# Fitting a minibinder to a thioredoxin domain

The target is the thioredoxin domain of human thioredoxin domain-containing protein 2. The site covers its active-site cysteine motif and neighbouring loops, bordered by a helix and a strand.

Target sequence: SKEGDILKPEEETMEFPEGDKVKVILSKEDFEASLKEAGERLVAVDFSATWCGPCRTIRPFFHALSVKHEDVVFLEVDADNCEEVVRECAIMCVPTFQFYKKEEKVDELCGALKEKLEAVIAELK

Starting minibinder, 89 residues: NRLRRLIEENEFQPAARPRQRRIVLEFMKNLIREGKITSKEFIENTKRLEKIIEKLEKAKDPKEKERLHEEYMETAIPLILIVNEVRAQ

Here is the predicted structure of the unmutated complex.
């Protein structure tokens, strides 16, 4: 059994592609600031939850897209931790992907649909 | 089982934490209140969803909670599909 005095190396290792740029959103203010800071860039937002099977399946793919599309801002919102954002963005299911330009929502995708997710990003960027 | 199949076919799960269930319900009720969805079936199933949520909030037996949670999910998925169709317009 593990003793509490030893730090495990795995806590420093990411399971996602090296160099991914998905920003974790922790509050409404953080969300709004991130949309503003994006400027002219497309913003892709993954509304997700750890208990959700489809969410877990597509999450590594979303992170991989952040490496592929360096000109797109990628945000992740944990629906369980950001209820104000979830309510204001009208999120009823997970995963939901919302796409923003100049702080306005321009598209939305419900479900872990990898092919559609990539196609929407390629079209809108 | 039926819930598993619904999730697999649609590739999403309804927001299902206690506070989230009420958020989902309120969105449905707002669409009805604003006249954006007038289907009798949608209205009746939204009322059913509300009753399931009320039972979940009062339930203490873990087995009953599990059954009600599944019933919530099975009821919410078709409603969410309809809402998503309305929003896409």
């Amino acid at each position: 059994s593990k003793e509490g005095d030893i730090l495990k190396p795995e806590e420093e290792t990411m399971e996602f592609p090296e160099g991914d740029k998905v920003k974790v959103i922790l509050s409404k203010e953080d969300f709004e600031a991130s949309l503003k800071e994006a400027g002219e860039r497309l913003v892709a937002v993954d509304f997700s939850a750890t208990w959700c099977g489809p969410c877990r399946t597509i999450r590594p793919f979303f992170h991989a897209l952040s490496v592929k599309h360096e000109d797109v801002v990628f945000l992740e919102v944990d629906a369980d931790n950001c209820e104000e954002v979830v309510r204001e963005c009208a999120i009823m299911c997970v995963p939901t992907f919302q796409f923003y330009k100049k702080e306005e929502k321009v598209d939305e995708l419900c479900g872990a649909l990898k092919e559609k997710l990539e196609a929407v990003i390629a079209e809108l960027k | 089982n039926r819930l598993r199949r619904l999730i697999e076919e649609n590739e999403f799960q309804p927001a299902a934490r206690p506070r989230q269930r009420r958020i989902v319900l309120e969105f449905m009720k707002n669409l009805i209140r604003e006249g954006k969805i007038t289907s009798k079936e949608f209205i009746e199933n939204t009322k059913r969803l509300e009753k399931i949520i009320e039972k979940l909030e009062k339930a203490k037996d873990p087995k009953e909670k599990e059954r009600l949670h599944e019933e919530y999910m099975e009821t919410a998925i078709p409603l969410i599909l309809i809402v998503n169709e309305v929003r896409a317009q």

The binder lays a loop across target W51, P54, M92, V94 and A112, while its helices 2 and 4 flank target M92. All structures here, and all verdicts on whether binding rises, falls or holds, are computed rather than measured. Each variant is made from and compared with the baseline, the best design so far.

## The loop and its flanking helices

Q: What is the expected binding outcome of A16W with Q20I?

A: Probably greatly diminished binding. The loop's new tryptophan reaches target W51, where alanine has no steady contact. In helix 2, isoleucine meets target V86 but cannot replace glutamine's hydrogen bond to the target A79 backbone. That loss may outweigh the added hydrophobic contact, though neither mutation is isolated.

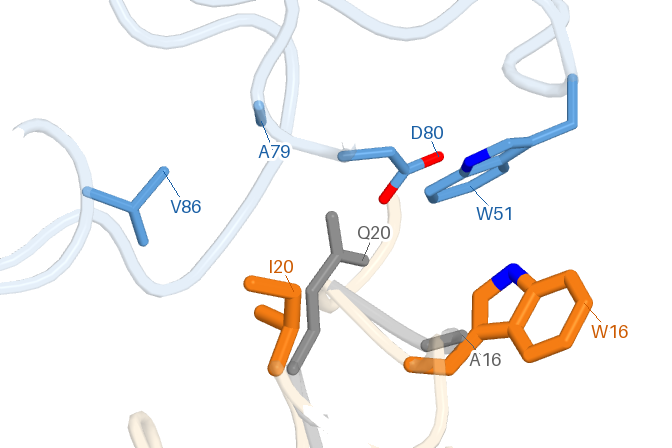
A16W and Q20I near target W51, A79 and V86, with old side chains gray, new ones orange and target residues blue. Here and below, any dashes link polar atoms that lie close in one sampled model; some don't hold up in repeat predictions, and the text doesn't count them.

Q: So if I introduce V83Y and R87T in helix 4, does binding go down?

A: No, it is predicted to hold about steady. Tyrosine keeps valine's contact with target M92, while the short, neutral threonine gives up the salt bridge to target E108. That bridge seems dispensable in this combination. The baseline stays.

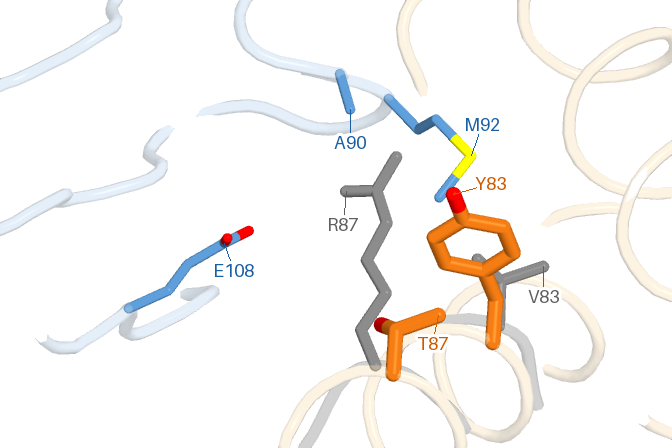
V83Y and R87T beside target M92 and E108.

Q: Is I7L, in helix 1, a neutral change as far as binding goes?

A: No, it is predicted to be detrimental. Isoleucine rests against target P54, whereas leucine finds no lasting contact. Binder Q13 also loses its hydrogen bond to target G53, so the branching at position 7 may help seat the loop.

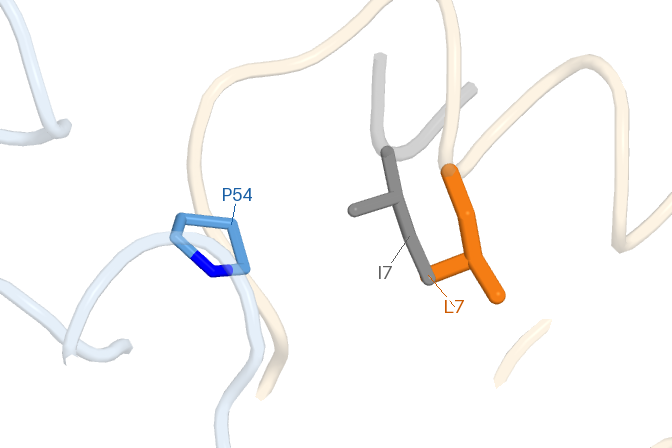
I7L beside target P54.

Q: How would you summarise the binding consequence of E11I, F27W and V83R?

A: Sharply reduced binding, by prediction. In the loop, isoleucine keeps the backbone bond to target A112 and adds contact with target G111. Tryptophan preserves helix 2's contacts with target A90 and M92, and arginine gains a salt bridge to target E108. However, binder I7 and Q13 let go of target P54 and G53 respectively, suggesting a disturbed fit.

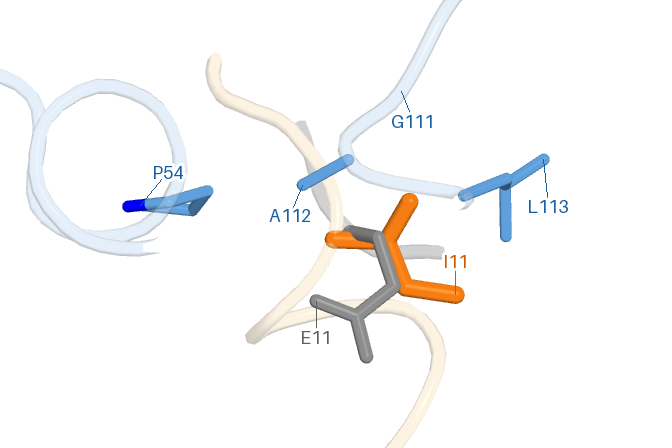
E11I near target G111, A112 and L113.

Q: What binding outcome do you expect from V24I, F27E and I80M?

A: Probably much weaker binding. All these helical positions still touch target M92, but position 27 loses target A90 and position 80 loses target C93. Placing a charge beside methionine may be costly, as may exchanging a branched side chain for a flexible one.

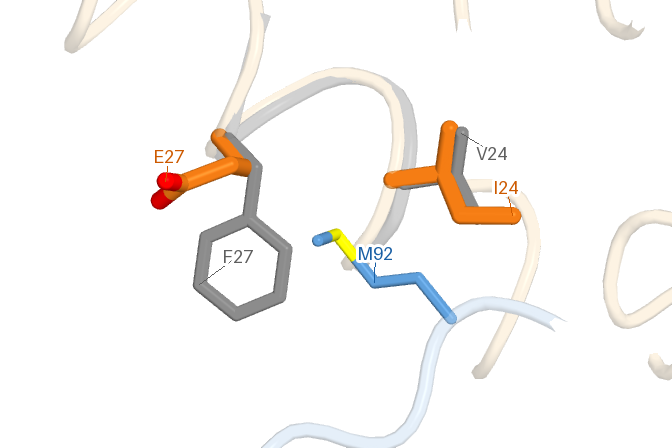
F27E and V24I around target M92, with the old binder laid onto the new pose.

## The loop across the active site

Q: If I introduce F12Q, Q13V and R19Y, does binding go down?

A: Yes, predicted binding drops. Without its aromatic ring, position 12 keeps target C93 but loses target C110. Valine cannot make glutamine's hydrogen bond to target G53. In helix 2, tyrosine trades a salt bridge with target E83 for a hydrogen bond to the target A79 backbone. Any of these could contribute.

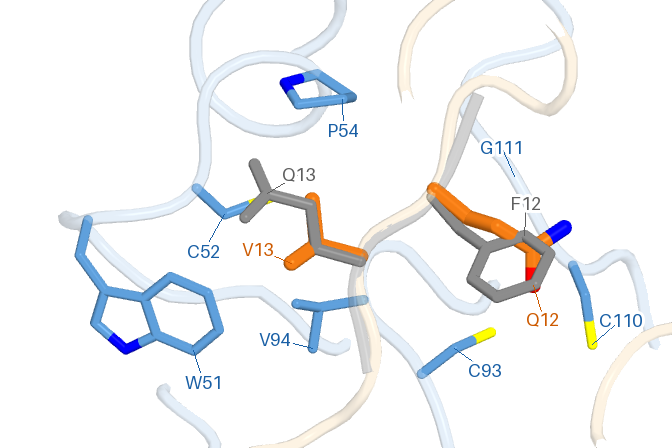
F12Q and Q13V among target W51, P54, C93 and C110.

Q: Are E11A, Q13Y and A16P together neutral for binding?

A: No, they are computed to be very detrimental. The loop retains its backbone bonds to target A112 and V94, and proline reaches target W51. But alanine loses target L113, and tyrosine loses target C52 and G53. Proline also restricts the backbone, which might strain the loop.

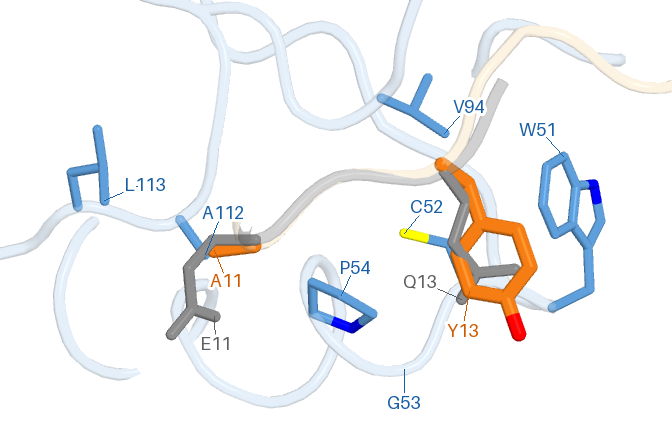
E11A and Q13Y near target W51, P54, V94 and A112.

Q: In brief, what does E11G do to binding?

A: It enhances predicted binding, and this variant becomes the baseline. Glycine sheds glutamate's packing against target A112 and L113 but keeps the backbone hydrogen bond to A112. Perhaps that bond is what matters here, and it forms more comfortably without a long, charged side chain.

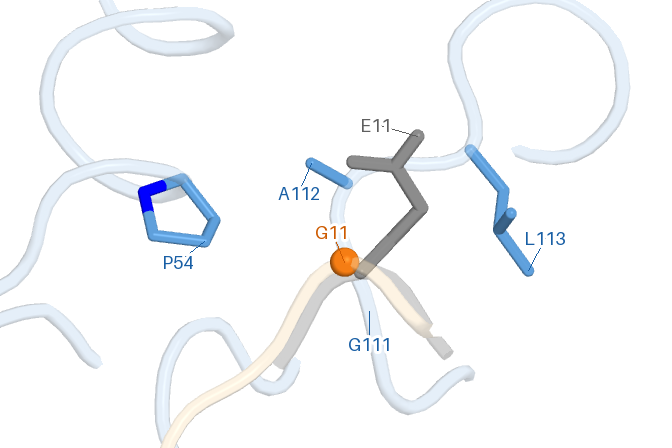
E11G beside target G111, A112 and L113.

## The helices around target M92

Q: What is the expected binding outcome of I80Y?

A: Probably greatly diminished binding. Isoleucine in helix 4 nestles against target M92 and C93. The tyrosine variant cannot be placed reliably on the target, so its contacts are unknown, and crowding by the larger ring is only a guess.

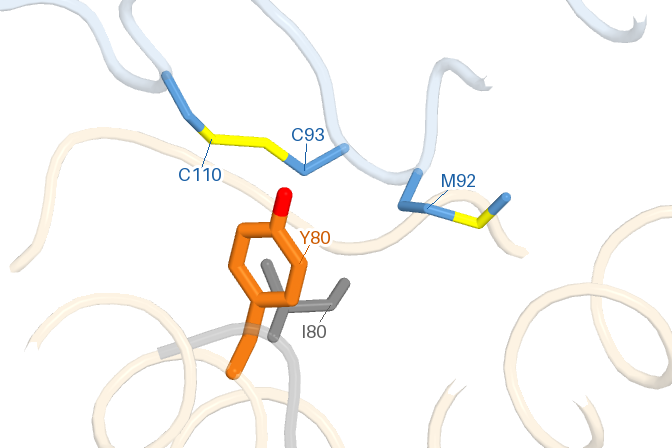
I80Y with target M92, C93 and C110.

Q: So if I introduce V24M, I80K and R87L, does binding fall?

A: Yes, it drops steeply in the prediction. Methionine and lysine maintain contact with target M92, but lysine loses target C93 and brings charge to a hydrophobic patch. Leucine cannot form arginine's salt bridge to target E108. Binder Q13 also loses target W51, C52 and G53, so the disturbance seems to reach the loop.

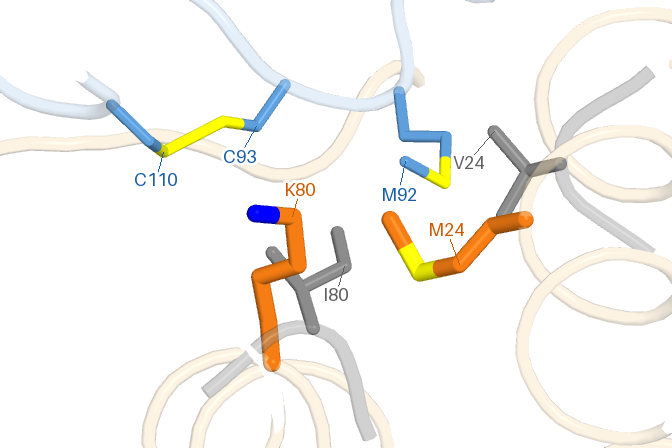
V24M and I80K around target M92 and C93.

## The middle of the loop

Q: Is Q13V with A15L a neutral change for binding?

A: No, it is predicted to be highly beneficial, and both mutations enter the baseline. Alanine touches only target M92. Leucine keeps that backbone bond and extends to target I91 and V94, plausibly filling a hydrophobic hollow. Valine stays against target W51 and P54 while giving up target C52 and G53. This variant alone cannot divide the credit.

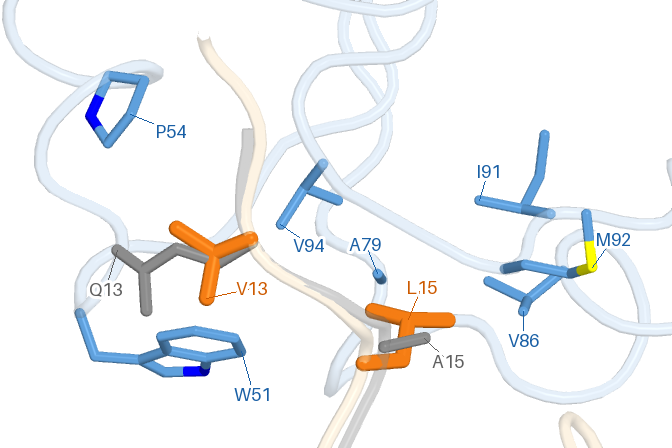
Q13V and A15L among target W51, P54, I91, M92 and V94.

Q: Can you summarise the binding consequence of G11T, L15F and F27W?

A: Greatly reduced binding, as modelled. Threonine adds a hydrogen bond to target A112, and phenylalanine reaches beyond leucine's contacts to target W51, A79 and V86. Yet in helix 2, tryptophan loses target R87 and binder M28 loses target M92. The bulkier residues may displace that helix, so broader contact need not mean a better fit.

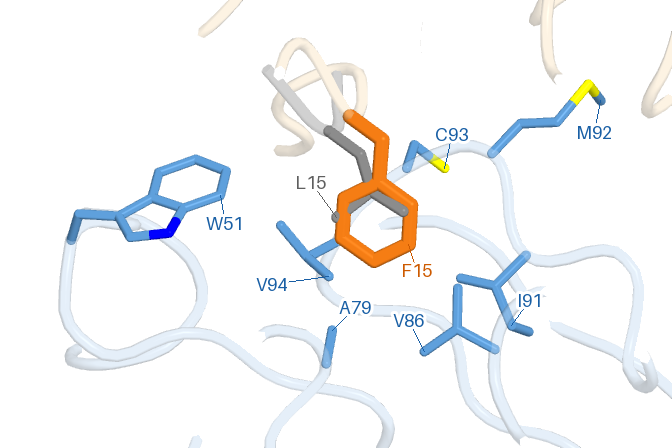
L15F among target W51, A79, V86, I91 and V94.

Q: What should we expect for binding from V13Y, R17S and M28F?

A: Probably little change, and the baseline stays. Tyrosine preserves valine's contacts with target W51, P54 and V94, while phenylalanine replaces methionine against target M92. Serine drops the salt bridge to target D80, which suggests that this pairing is not essential.

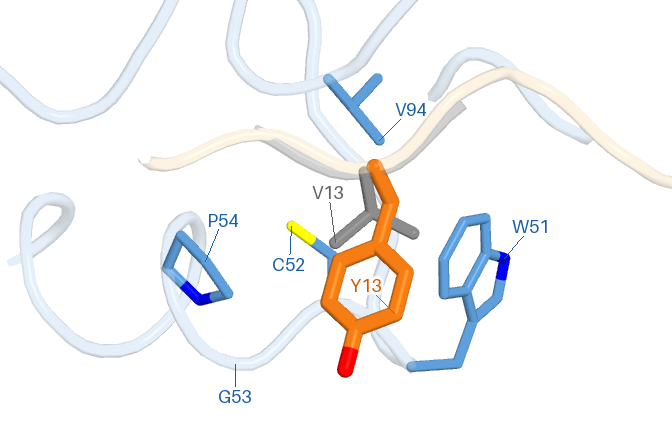
V13Y beside target W51, P54 and V94.

Q: If I put glutamine back with V13Q, does binding go down?

A: No, predicted binding holds roughly steady. The hydrogen bond to target G53 returns without evident benefit, so the baseline keeps valine. Since either residue serves alongside binder L15, the earlier gain can be traced mainly to A15L.

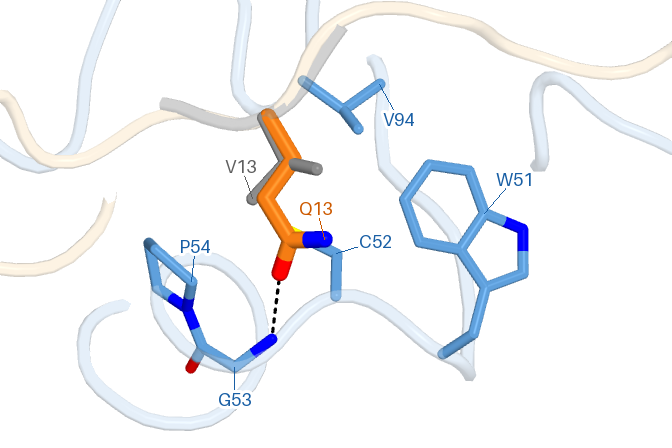
V13Q near target W51, G53 and P54.

## The loop and the rim of the site

Q: Is F12M with R87Y neutral as far as binding goes?

A: No, it is modelled as detrimental. Methionine keeps the loop's contact with target C93 and adds target C110. Tyrosine forfeits arginine's salt bridge to target E108 and its hydrogen bond to target A90. The earlier R87T variant tolerates losing that bridge, so the missing ring at position 12 may matter too.

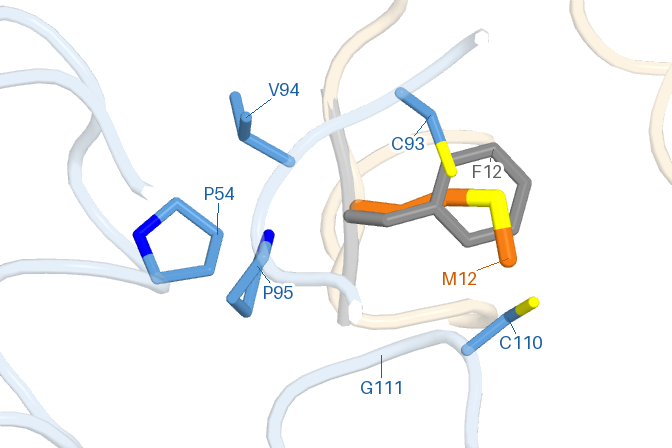
F12M beside target C93, P95 and C110.

Q: How would you sum up the effect of N84Y on binding?

A: Essentially unaltered binding, by prediction. Asparagine in helix 4 touches target C110, and tyrosine also spreads over target M92, C93 and E108. Lost contacts from binder F27 and M28 may offset this. The mutation is not carried forward.

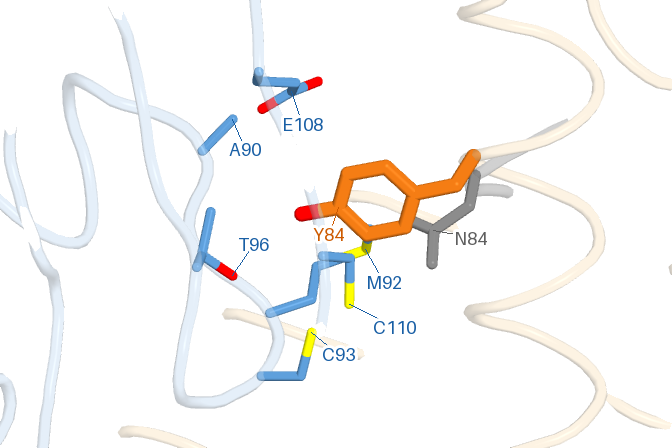
N84Y against target M92, C93, E108 and C110.

Q: What is the expected binding outcome of V13Y, L15H and R17S?

A: Probably severely diminished binding. Tyrosine still meets target W51 and P54, and serine again loses target D80. Both are tolerated alongside M28F, so suspicion falls on histidine. It retains leucine's contacts and adds target A79 and C93, but its polar ring may suit this hydrophobic hollow poorly.

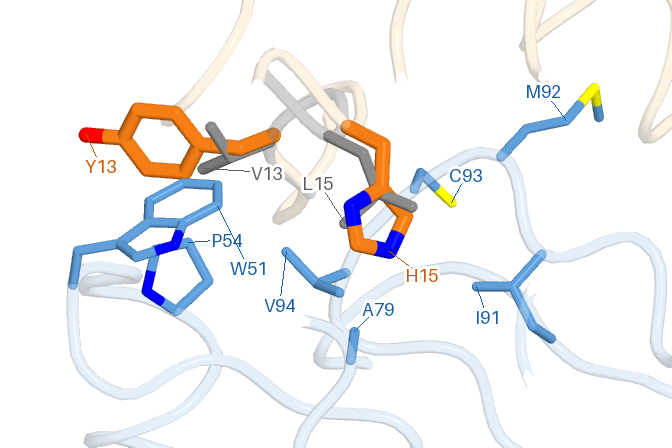
V13Y and L15H among target W51, I91, M92 and V94.

Q: So if I introduce G11A and V13I, does binding drop?

A: No, it is expected to stay about level. Alanine adds packing against target A112, isoleucine adds target C52, and their backbone bonds persist. The loop apparently has room for these small additions but gains nothing clear, so the baseline stands.

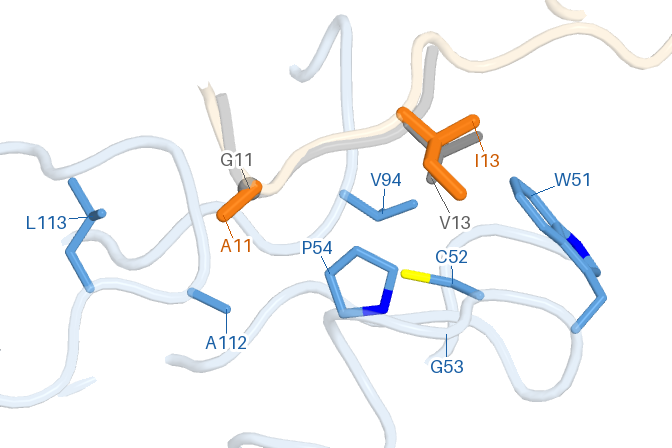
G11A and V13I near target W51, C52, V94 and A112.

Q: Are F27N, R48K and R87K together neutral for binding?

A: No, they are predicted to be slightly beneficial, and all are kept. Asparagine holds on to target A90 and M92 but loses target R87. Binder K87 retains the salt bridge to target E108, although it loses the bond to target A90 and approaches the positive target K105. Position 48, in helix 3, has no steady contact before or after. New contacts elsewhere, such as binder I23 with target V86, may help, but the cause is unclear.

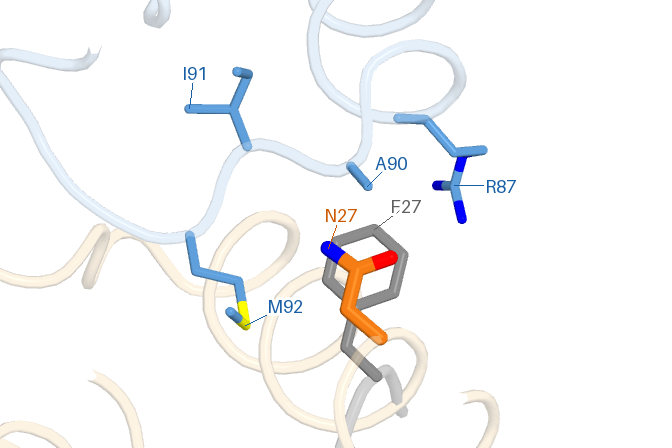
F27N beside target R87, A90 and M92.

## The whole interface

This last variant is the best overall, predicted to bind far better than the starting design, with a confidently modelled interface. It carries E11G, Q13V, A15L, F27N, R48K and R87K.

Final sequence: NRLRRLIEENGFVPLARPRQRRIVLENMKNLIREGKITSKEFIENTKKLEKIIEKLEKAKDPKEKERLHEEYMETAIPLILIVNEVKAQ

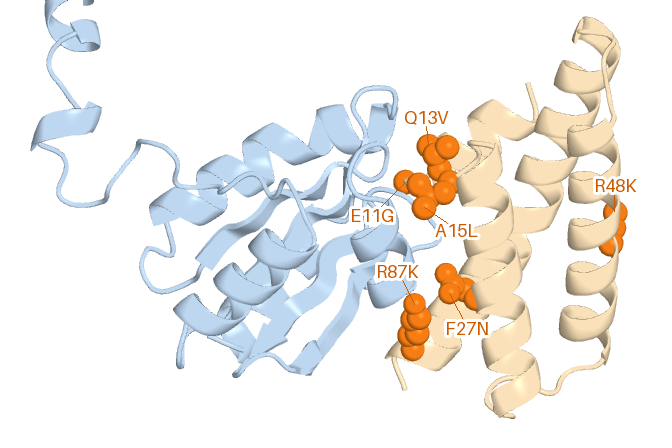
The final complex, with the target pale blue, the binder pale orange and side chains that differ from the start as orange spheres.

What does this target want? The predictions favor a binder loop whose backbone at positions 11, 13 and 15 hydrogen-bonds to target A112, V94 and M92 respectively. Position 15 does best with leucine, a medium-sized aliphatic side chain that reaches target I91 and V94. Position 11 favors glycine and can tolerate alanine. Position 13 accepts valine, isoleucine, glutamine or tyrosine, while phenylalanine looks safest at 12.

In the helices, the predictions favor isoleucine at 7 against target P54, and a largely hydrophobic collar around target M92 from binder V24, M28, I80 and V83. Positive side chains at 17, 19 and 87 complement target D80, E83 and E108, though the bridges from 17 and 87 can be spared in some combinations.

The clearest mutations to avoid are I7L and I80Y. On weaker evidence, from combined mutations, the predictions also disfavor a ring at binder position 15, tryptophan or proline at 16, tryptophan or glutamate at 27, and methionine or lysine at 80.